# Antibody design against a Woesearchaeota DUF1858 protein

The target is a DUF1858 domain-containing protein from a Candidatus Woesearchaeota archaeon, and the sequence may be just one domain of it.

Target sequence: MENEPKIKANKGMSFFELIEKFPQSTEILQNNGLHCMGCMMAKVESVEQGCKMHGMDDAQIDKMIEEINGEVPNKKTDN

The binder is an antibody Fv, with heavy and light chains each numbered sequentially.

Starting design: VH: EVQLLESGGDLIQPGGSLRLSCAASGVTVSDYYMSWVRQAPGKGLEWVSIILVSGTIFYADSVKGRFTISRDNSKNTLYLQMHSLRAEDTAVYYCARNTFFPGMDVWGKGTTVTVSS VL: DIVMTQSPSFLSASVGDRVTITCRASQGIYSALAWYQQKPGKAPKLLIQAASTLQSGVPSRFSGSGSGTEFTLTISSLQPEDFATYYCQQSFDTPFTFGQGTKVEIK

This is the structural model for those sequences.
């Protein structure tokens, strides 16, 4: 593990895949209003697609992904 | 303002075919999950089909193999192609935009399909 | 298929009453539940999704609660425009089944 590149979360993953590989993502997703992650949609839709349907733009999606990866920018984002 | 307008409902004999259209304005159909829901006279609501943003499609068992949901992004229109129609398909058919959850937050006015001899 | 059972099927009430409608799922669905209002001759209107999230433009007298298999729609003080049929719908797995409906009428 230490000798391999770490997999990072990305917006092309499904929600199911994201939650499975990055359990800390569950709370971050809920804080962005993306709850109900156990449903069928979570297995078939990418994070990017679901977030866009939720009304998030590319910058908001990228910030959420950075937060999941532990890469918190110094700027604050309004909703 | 987001609006959905269904058309194509008609009186048709059993075994017939019909295509319903749902013209959308104020929203890009391909950006949302879209559903068809029907309601038989005096009865409750029945979900029929959904198409996801990815293009993945699901159907109710009662229509599987007979109905096809599709969209034409250049016309911003959702379709329901119906074949082998039966009396129990008689209903008002609603087009709806789904949210992520996926509740249906925008509905059309409905179009009436009557399947009768 | 997940069966959604509403209770009661019919309810008679007066303006100002507190109204409670229950929806029971045949299996656990977490919070994947929506509530709709439908008036005669009209399309349904989404009131609540994700069990408790009130939709924009829906009056605050409407509230939803529950998770798992038991869900409740509450109207805290019934208004004349609230006489309608109410449906729950699960969104956990296809087919996305509705309850049979609850008709709320004037007493």
């Amino acid at each position: 593990m230490e000798n391999e590149p770490k997999i990072k979360a990305n917006k092309g993953m499904s929600f199911f895949e994201l939650i499975e590989k990055f359990p800390q993502s569950t709370e971050i997703l809920q804080n962005n209003g993306l709850h109900c992650m156990g449903c069928m949609m979570a297995k078939v839709e990418s994070v990017e697609q679901g977030c866009k349907m939720h009304g998030m733009d590319d910058a908001q999606i990228d910030k959420m992904i950075e937060e999941i990866n532990g890469e918190v920018p110094n700027k604050k984002t309004d909703n | 303002e987001v609006q959905l307008l269904e058309s194509g409902g008609d009186l048709i004999q059993p075994g017939g075919s019909l295509r319903l259209s749902c013209a959308a304005s104020g929203v890009t159909v391909s950006d949302y999950y879209m559903s068809w829901v029907r309601q038989a006279p005096g009865k409750g609501l029945e979900w029929v089909s959904i198409i996801l943003v990815s293009g993945t499609i699901f159907y109710a068992d009662s229509v599987k193999g007979r109905f096809t949901i599709s969209r034409d992004n250049s016309k911003n229109t959702l379709y329901l192609q119906m074949h082998s129609l039966r009396a129990e398909d008689t209903a008002v058919y609603y087009c709806a935009r789904n949210t992520f959850f996926p509740g249906m937050d925008v509905w059309g006015k409905g179009t009436t399909v009557t399947v009768s001899s | 298929d997940i069966v959604m059972t509403q209770s009661p099927s019919f309810l008679s009430a007066s303006v100002g009453d507190r109204v409670t409608i229950t929806c029971r799922a045949s299996q656990g669905i977490y919070s994947a539940l929506a509530w709709y209002q439908q008036k005669p001759g009209k399309a349904p209107k989404l009131l609540i999704q994700a069990a408790s999230t009130l939709q924009s433009g829906v009056p605050s007298r409407f509230s939803g609660s529950g998770s798992g298999t038991e869900f409740t729609l509450t109207i805290s003080s019934l208004q004349p425009e609230d006489f309608a049929t109410y449906y729950c719908q699960q969104s956990f797995d296809t087919p996305f089944t509705f309850g049979q409906g609850t008709k709320v009428e004037i007493k």

The target site combines a loop from Gly33 to Cys39 with helical residues, including Phe15, Met40, Met41, Gln49, Met53 and His54, and with Glu45 in another loop. All structures and outcomes here are computed, and none has been tested by experiment. Each mutant is built from and compared with the reference, the best design so far.

## 1. Heavy L52H and T99F, light D93W

These substitutions put aromatic rings into CDR-H2, H3 and L3. The starting design has no reliable pose, so the old residues have no known partners. Predicted affinity falls, and the start remains the reference. The mutant's placement is also uncertain, leaving no contacts to explain the result.

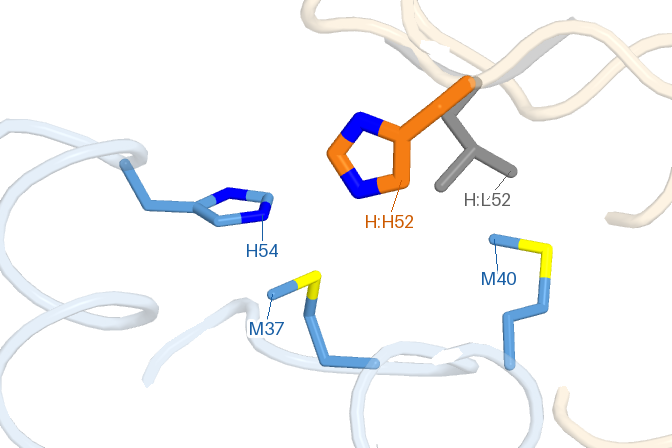
Heavy L52H near target Met37, Met40 and His54, with the old binder laid onto the new pose, the old side chain gray, the new one orange and target residues blue. The close-ups each come from a single predicted structure, whose polar contacts are dashed; the discussion ignores those that don't recur across predictions.

## 2. Heavy Y33W and F101P, light S31D

This mutant enlarges a CDR-H1 ring, puts proline into CDR-H3 and adds an acid to CDR-L1, again at positions without known contacts. The modelled interface improves, and all three substitutions enter the reference.

A credible pose now appears. Heavy Trp33 lies against target Met41, Glu45 and Met53 and hydrogen-bonds to Glu45. Heavy Pro101 grazes target Gly33, His35 and His54, while light Asp31 hydrogen-bonds to His35. A broad indole plausibly suits the flexible methionines, and proline may stiffen its loop, but their contributions cannot be separated.

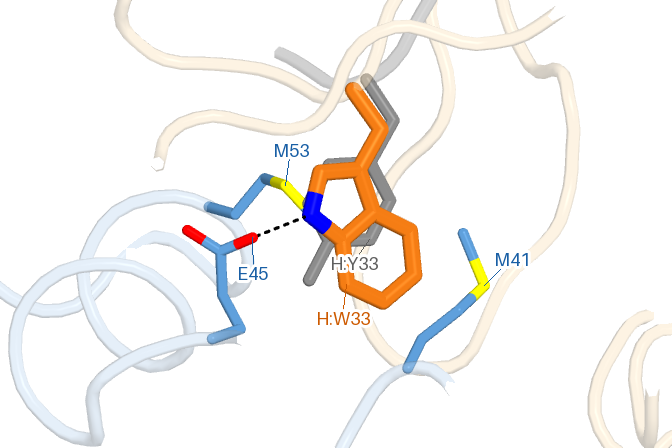
Heavy Y33W with target Met41, Glu45 and Met53.

## 3. Heavy D31E, W33Y and F100L

Heavy Asp31 only brushes target Met53, whereas Trp33 covers Met41, Glu45 and Met53. Heavy Phe100 sits among target Phe15, Leu34, Cys36, Gly50 and Met53, with a backbone hydrogen bond to His54. The substitutions are predicted to impair binding and are dropped. The pose becomes uncertain, perhaps because two well-packed side chains shrink at once.

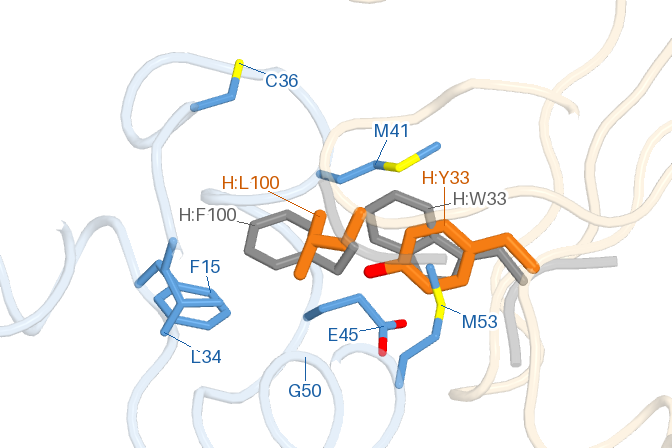
Heavy F100L and W33Y with target Phe15, Leu34, Cys36, Met41, Glu45, Gly50 and Met53.

## 4. Heavy Y32W, F100L and P101R

Heavy Tyr32 rests on target Met53, Phe100 occupies the hydrophobic patch around Phe15, and Pro101 skims Gly33, His35 and His54. Predicted affinity falls sharply, so the reference stands. No dependable pose remains. Losing the phenyl ring could contribute, as could crowding by tryptophan or by a long, charged arginine.

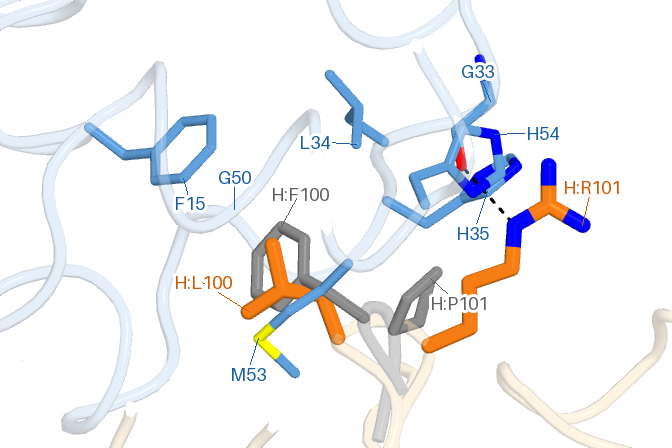
Heavy F100L and P101R with target Phe15, Gly33, Leu34, His35, Gly50, Met53 and His54.

## 5. Light F92Y

Light Phe92 in CDR-L3 lies on target Gly38 and shares a backbone hydrogen bond with Met40. With tyrosine, predicted affinity is essentially unchanged, and the substitution is not kept. The ring still covers Gly38, though the backbone bond is no longer seen. The added hydroxyl apparently finds no useful partner.

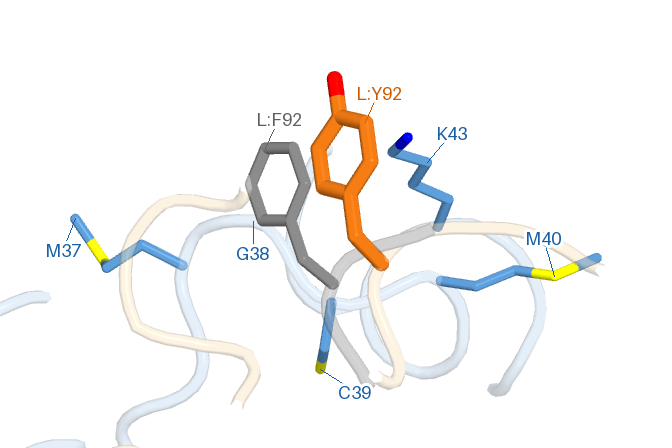
Light F92Y with target Met37, Gly38, Cys39, Met40 and Lys43.

## 6. Light Y30V

Light Tyr30 in CDR-L1 leans on target Met37. The modelled interface holds level with valine, and the reference stays. Val30 makes no persistent contact, while heavy Phe100 picks up Met37. The tyrosine ring therefore seems dispensable.

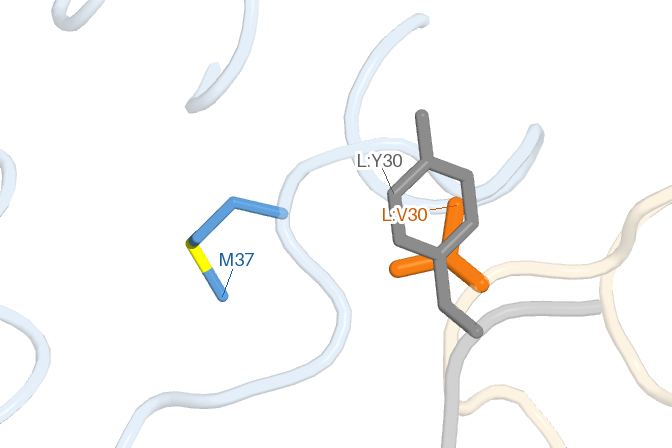
Light Y30V with target Met37.

## 7. Heavy F100N, light D31S and S91T

Heavy Phe100 supplies the packing around target Phe15 and Leu34, light Asp31 bonds to His35, and light Ser91 lightly meets Cys39 and Met41. The mutant is predicted to destabilize the complex severely and is set aside. It cannot be placed reliably. A small polar amide is probably a poor match for that hydrophobic patch, although removing the aspartate may matter too.

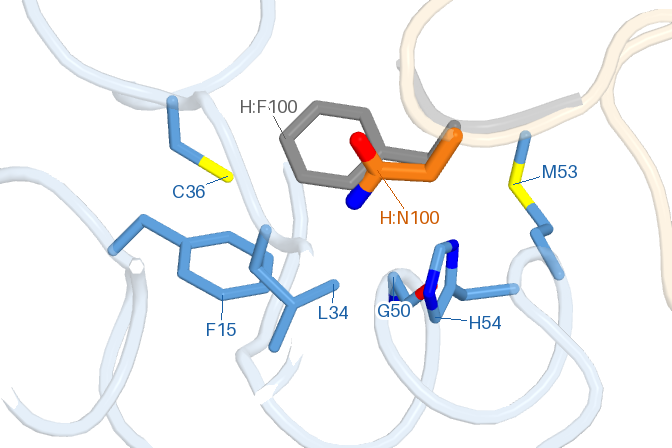
Heavy F100N with target Phe15, Leu34, Cys36, Gly50, Met53 and His54.

## 8. Heavy W33F and P101S, light Y30S

Heavy Trp33 spans target Met41, Glu45 and Met53, heavy Pro101 borders Gly33, His35 and His54, and light Tyr30 contacts Met37. The modelled interface deteriorates, and none of the substitutions is retained.

The pose is again unresolved. Phenylalanine offers less surface than tryptophan and no hydrogen-bond donor, while serine may loosen CDR-H3. Since light position 30 tolerates valine, the heavy substitutions are the likelier causes.

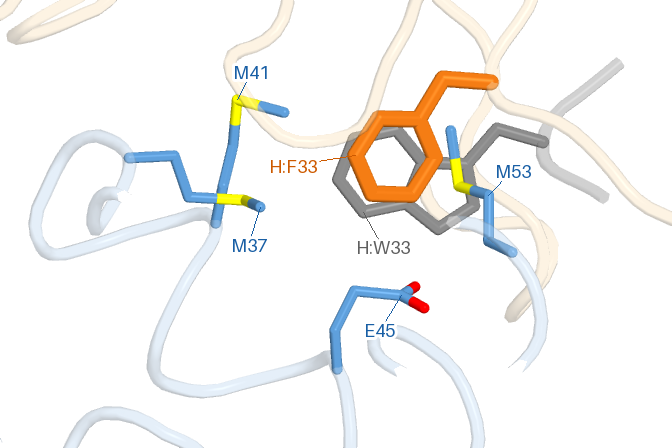
Heavy W33F with target Met37, Met41, Glu45 and Met53.

## 9. Light Y30N, F92Y and F96Q

Light Tyr30 touches target Met37, Phe92 meets Gly38 and the Met40 backbone, and Phe96 lies against Met41. Predicted affinity barely moves, leaving the reference in place.

Asn30 grazes Gly38, Tyr92 covers Gly38 and Cys39 and keeps the backbone bond, and Gln96 still reaches Met41. Light Ala50 gains target His35 and light Asp93 gains Met40, while heavy Leu52 loses Val44. These shifts may offset one another, and they suggest that this side accepts polar residues.

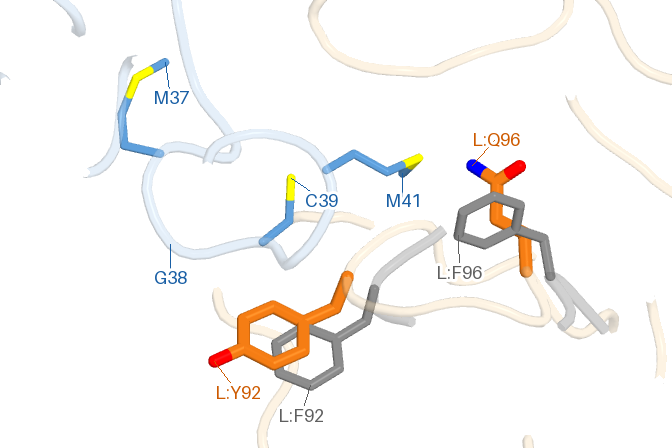
Light F92Y and F96Q with target Met37, Gly38, Cys39 and Met41.

## 10. Heavy Y32L

Heavy Tyr32 in CDR-H1 presses against target Met53. Leucine here is predicted to impair binding, so tyrosine stays. Leu32 still touches Met53, but heavy Phe100 no longer does. The flat ring may suit the methionine sulfur better than a branched side chain, or help position the neighboring loop.

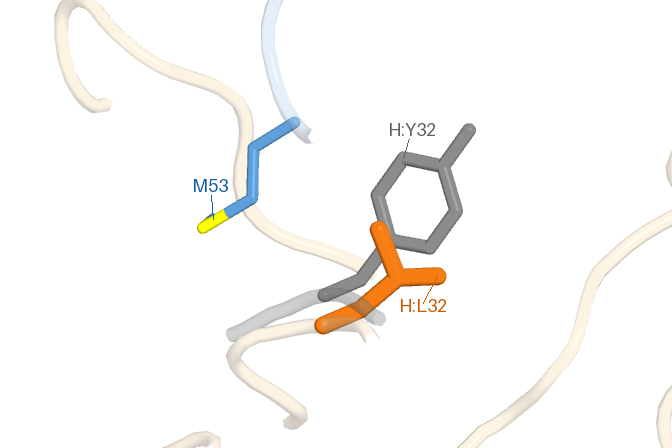
Heavy Y32L with target Met53.

## 11. Light S91W

Light Ser91 makes only glancing contact with target Cys39 and Met41. Tryptophan leaves the modelled interface about as good as before and is not adopted. It just brushes Cys39 and Met40, so the extra bulk seems to be accommodated without adding useful packing.

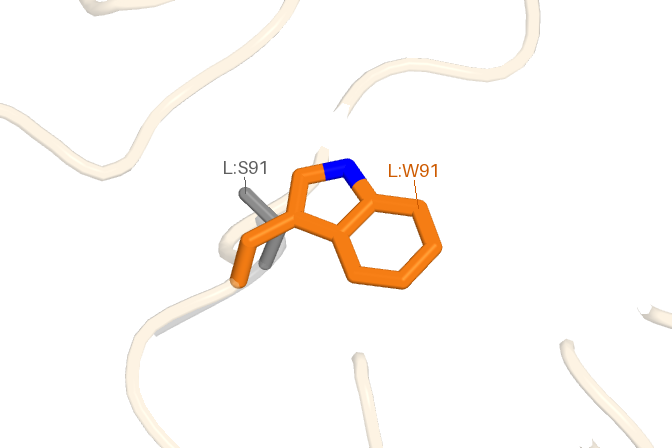
Light S91W, with no target residue close enough to be drawn.

## 12. Heavy V53R

Heavy Val53 in CDR-H2 sits against target Gln49. Predicted affinity rises with arginine, and this mutant becomes the reference.

Arg53 keeps Gln49 and extends to Glu45, forming a salt bridge that valine cannot make and that probably explains the gain. Other contacts adjust too. Heavy Trp33 gains target Met40, heavy Pro101 gains Leu34, and heavy Thr99 hydrogen-bonds to the Met53 backbone. Trp33 and Phe100 lose their packing on Met53, and heavy Leu52 loses its packing on Val44.

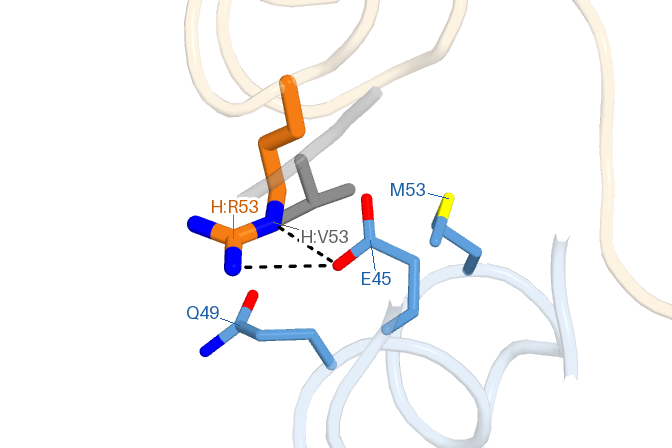
Heavy V53R with target Glu45, Gln49 and Met53.

## 13. Heavy N98L, light Y30V and F92Y

Heavy Asn98 scarcely reaches target Met41, light Tyr30 now covers Met37 and Gly38, and light Phe92 rests on Gly38. Together the substitutions are predicted to stabilize the complex, and all are carried forward.

Leu98 packs against Met41, while Val30 and Tyr92 both contact Gly38. Each light substitution was neutral alone, which points to the hydrophobic pairing of leucine with methionine. Those tests used an earlier reference, however, and N98L is not isolated.

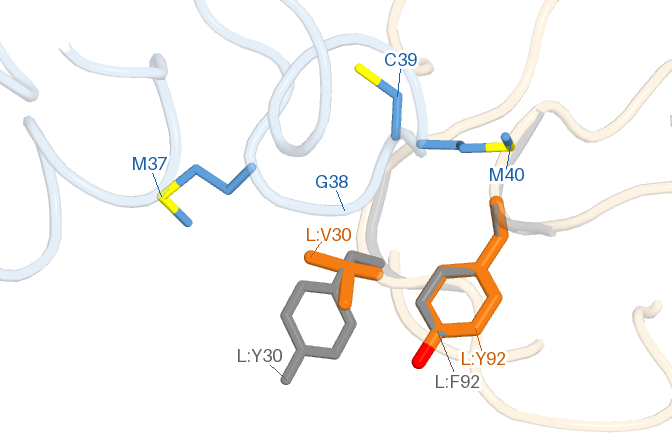
Light F92Y and Y30V with target Met37, Gly38, Cys39 and Met40.

## 14. Heavy L52P, light S91W and Y92N

Heavy Leu52 skims target Met40 and Val44, light Ser91 has a backbone hydrogen bond with Met40, and light Tyr92 lies on Gly38. The modelled interface improves, making this the new reference.

Pro52 has no lasting target contact, Trp91 preserves the backbone bond, and Asn92 hydrogen-bonds to the Gly38 backbone. Light Asp31 regains its bond to target His35. Packing is lost between heavy Trp33 and target Glu45, heavy Leu98 and Met41, and heavy Pro102 and Cys36. Glycine leaves its backbone accessible, so polar partners along this loop may outweigh those losses, but no single substitution can be credited.

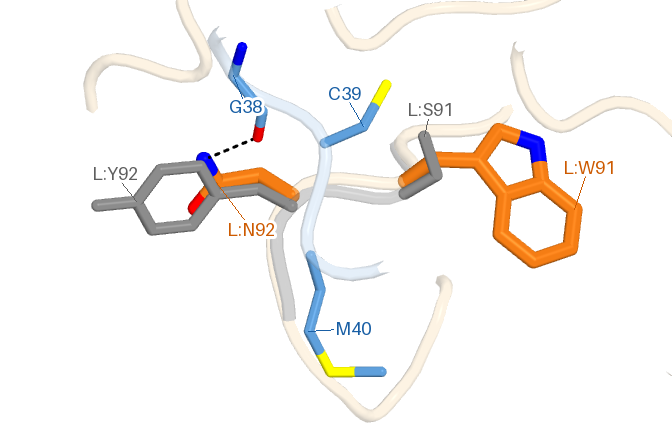
Light S91W and Y92N with target Gly38, Cys39 and Met40.

## 15. Heavy F100L, light A50Y and F96L

Heavy Phe100 now nestles among target Phe15, Leu34, Met41, Ala42 and Gly50, with its backbone bonded to His54. Light Ala50 touches Cys36, and light Phe96 touches Met40. Predicted affinity falls steeply, and the reference is unchanged.

Leu100 keeps the His54 bond and reaches Cys36 but loses Leu34 and Ala42, while Leu96 barely meets Met40. Tyr50 spreads across His35, Cys36 and Met37 and bonds to the Met37 backbone, and light Asn92 gains a backbone bond with Met40. Heavy Pro101 leaves Gly33, Leu34 and Cys36 for His35. The smaller leucines may underfill their sites, and tyrosine may displace CDR-H3.

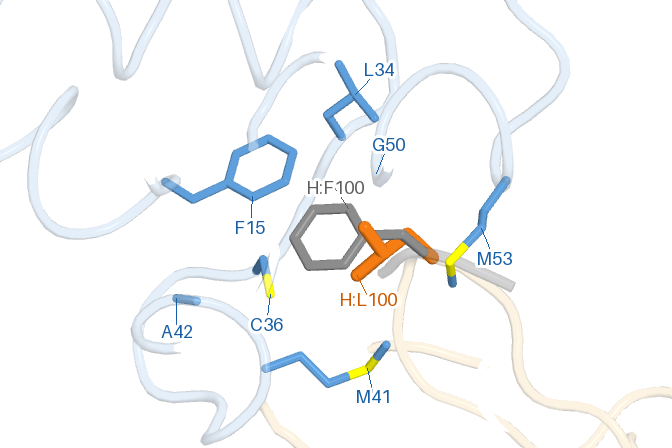
Heavy F100L with target Phe15, Leu34, Cys36, Met41, Ala42, Gly50 and Met53.

## The resulting design

Mutant 14 is the best overall, with a confidently modelled interface and predicted binding far better than the start's. It carries heavy Y33W, L52P, V53R, N98L and F101P, and light Y30V, S31D, S91W and F92N.

Final design: VH: EVQLLESGGDLIQPGGSLRLSCAASGVTVSDYWMSWVRQAPGKGLEWVSIIPRSGTIFYADSVKGRFTISRDNSKNTLYLQMHSLRAEDTAVYYCARLTFPPGMDVWGKGTTVTVSS VL: DIVMTQSPSFLSASVGDRVTITCRASQGIVDALAWYQQKPGKAPKLLIQAASTLQSGVPSRFSGSGSGTEFTLTISSLQPEDFATYYCQQWNDTPFTFGQGTKVEIK

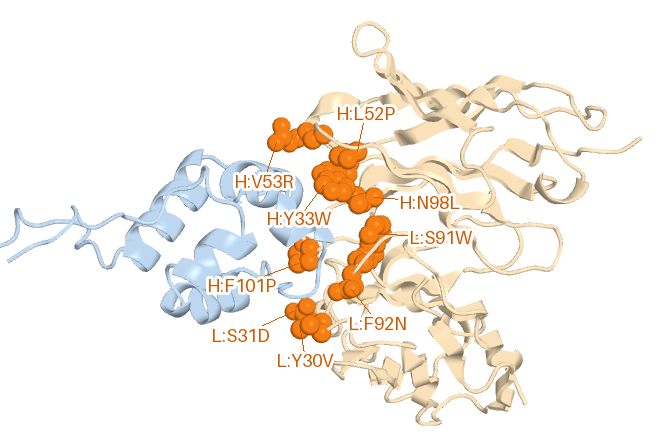
The whole final complex, with the target pale blue, the binder pale orange and side chains that differ from the start as orange spheres.

## What the predictions favor

The predictions favor aromatic heavy-chain residues over the target's hydrophobic surface: Phe100 near Phe15 and Leu34, Trp33 across Met40, Met41, Val44 and Met53, and Tyr32 on Met53. Compact heavy Pro101 fits against target Gly33, Leu34 and Cys36. At heavy 53, they favor a long, positive side chain that reaches target Glu45.

Along the target loop, they favor small polar light-chain residues, with Asp31 bonding to His35 and the backbone of Met37 and Gly38, and Asn92 to the Gly38 backbone. Light Trp91 bonds to target Met40 through its backbone, and heavy Phe58 and light Thr94 and Phe96 surround that methionine. Light positions 30 and 91 appear tolerant of different sizes.

Avoid leucine at heavy 32, and be wary of shrinking heavy Trp33 or Phe100 or replacing Pro101. Every mutant that does so is predicted to bind less well, although only Y32L is tested alone.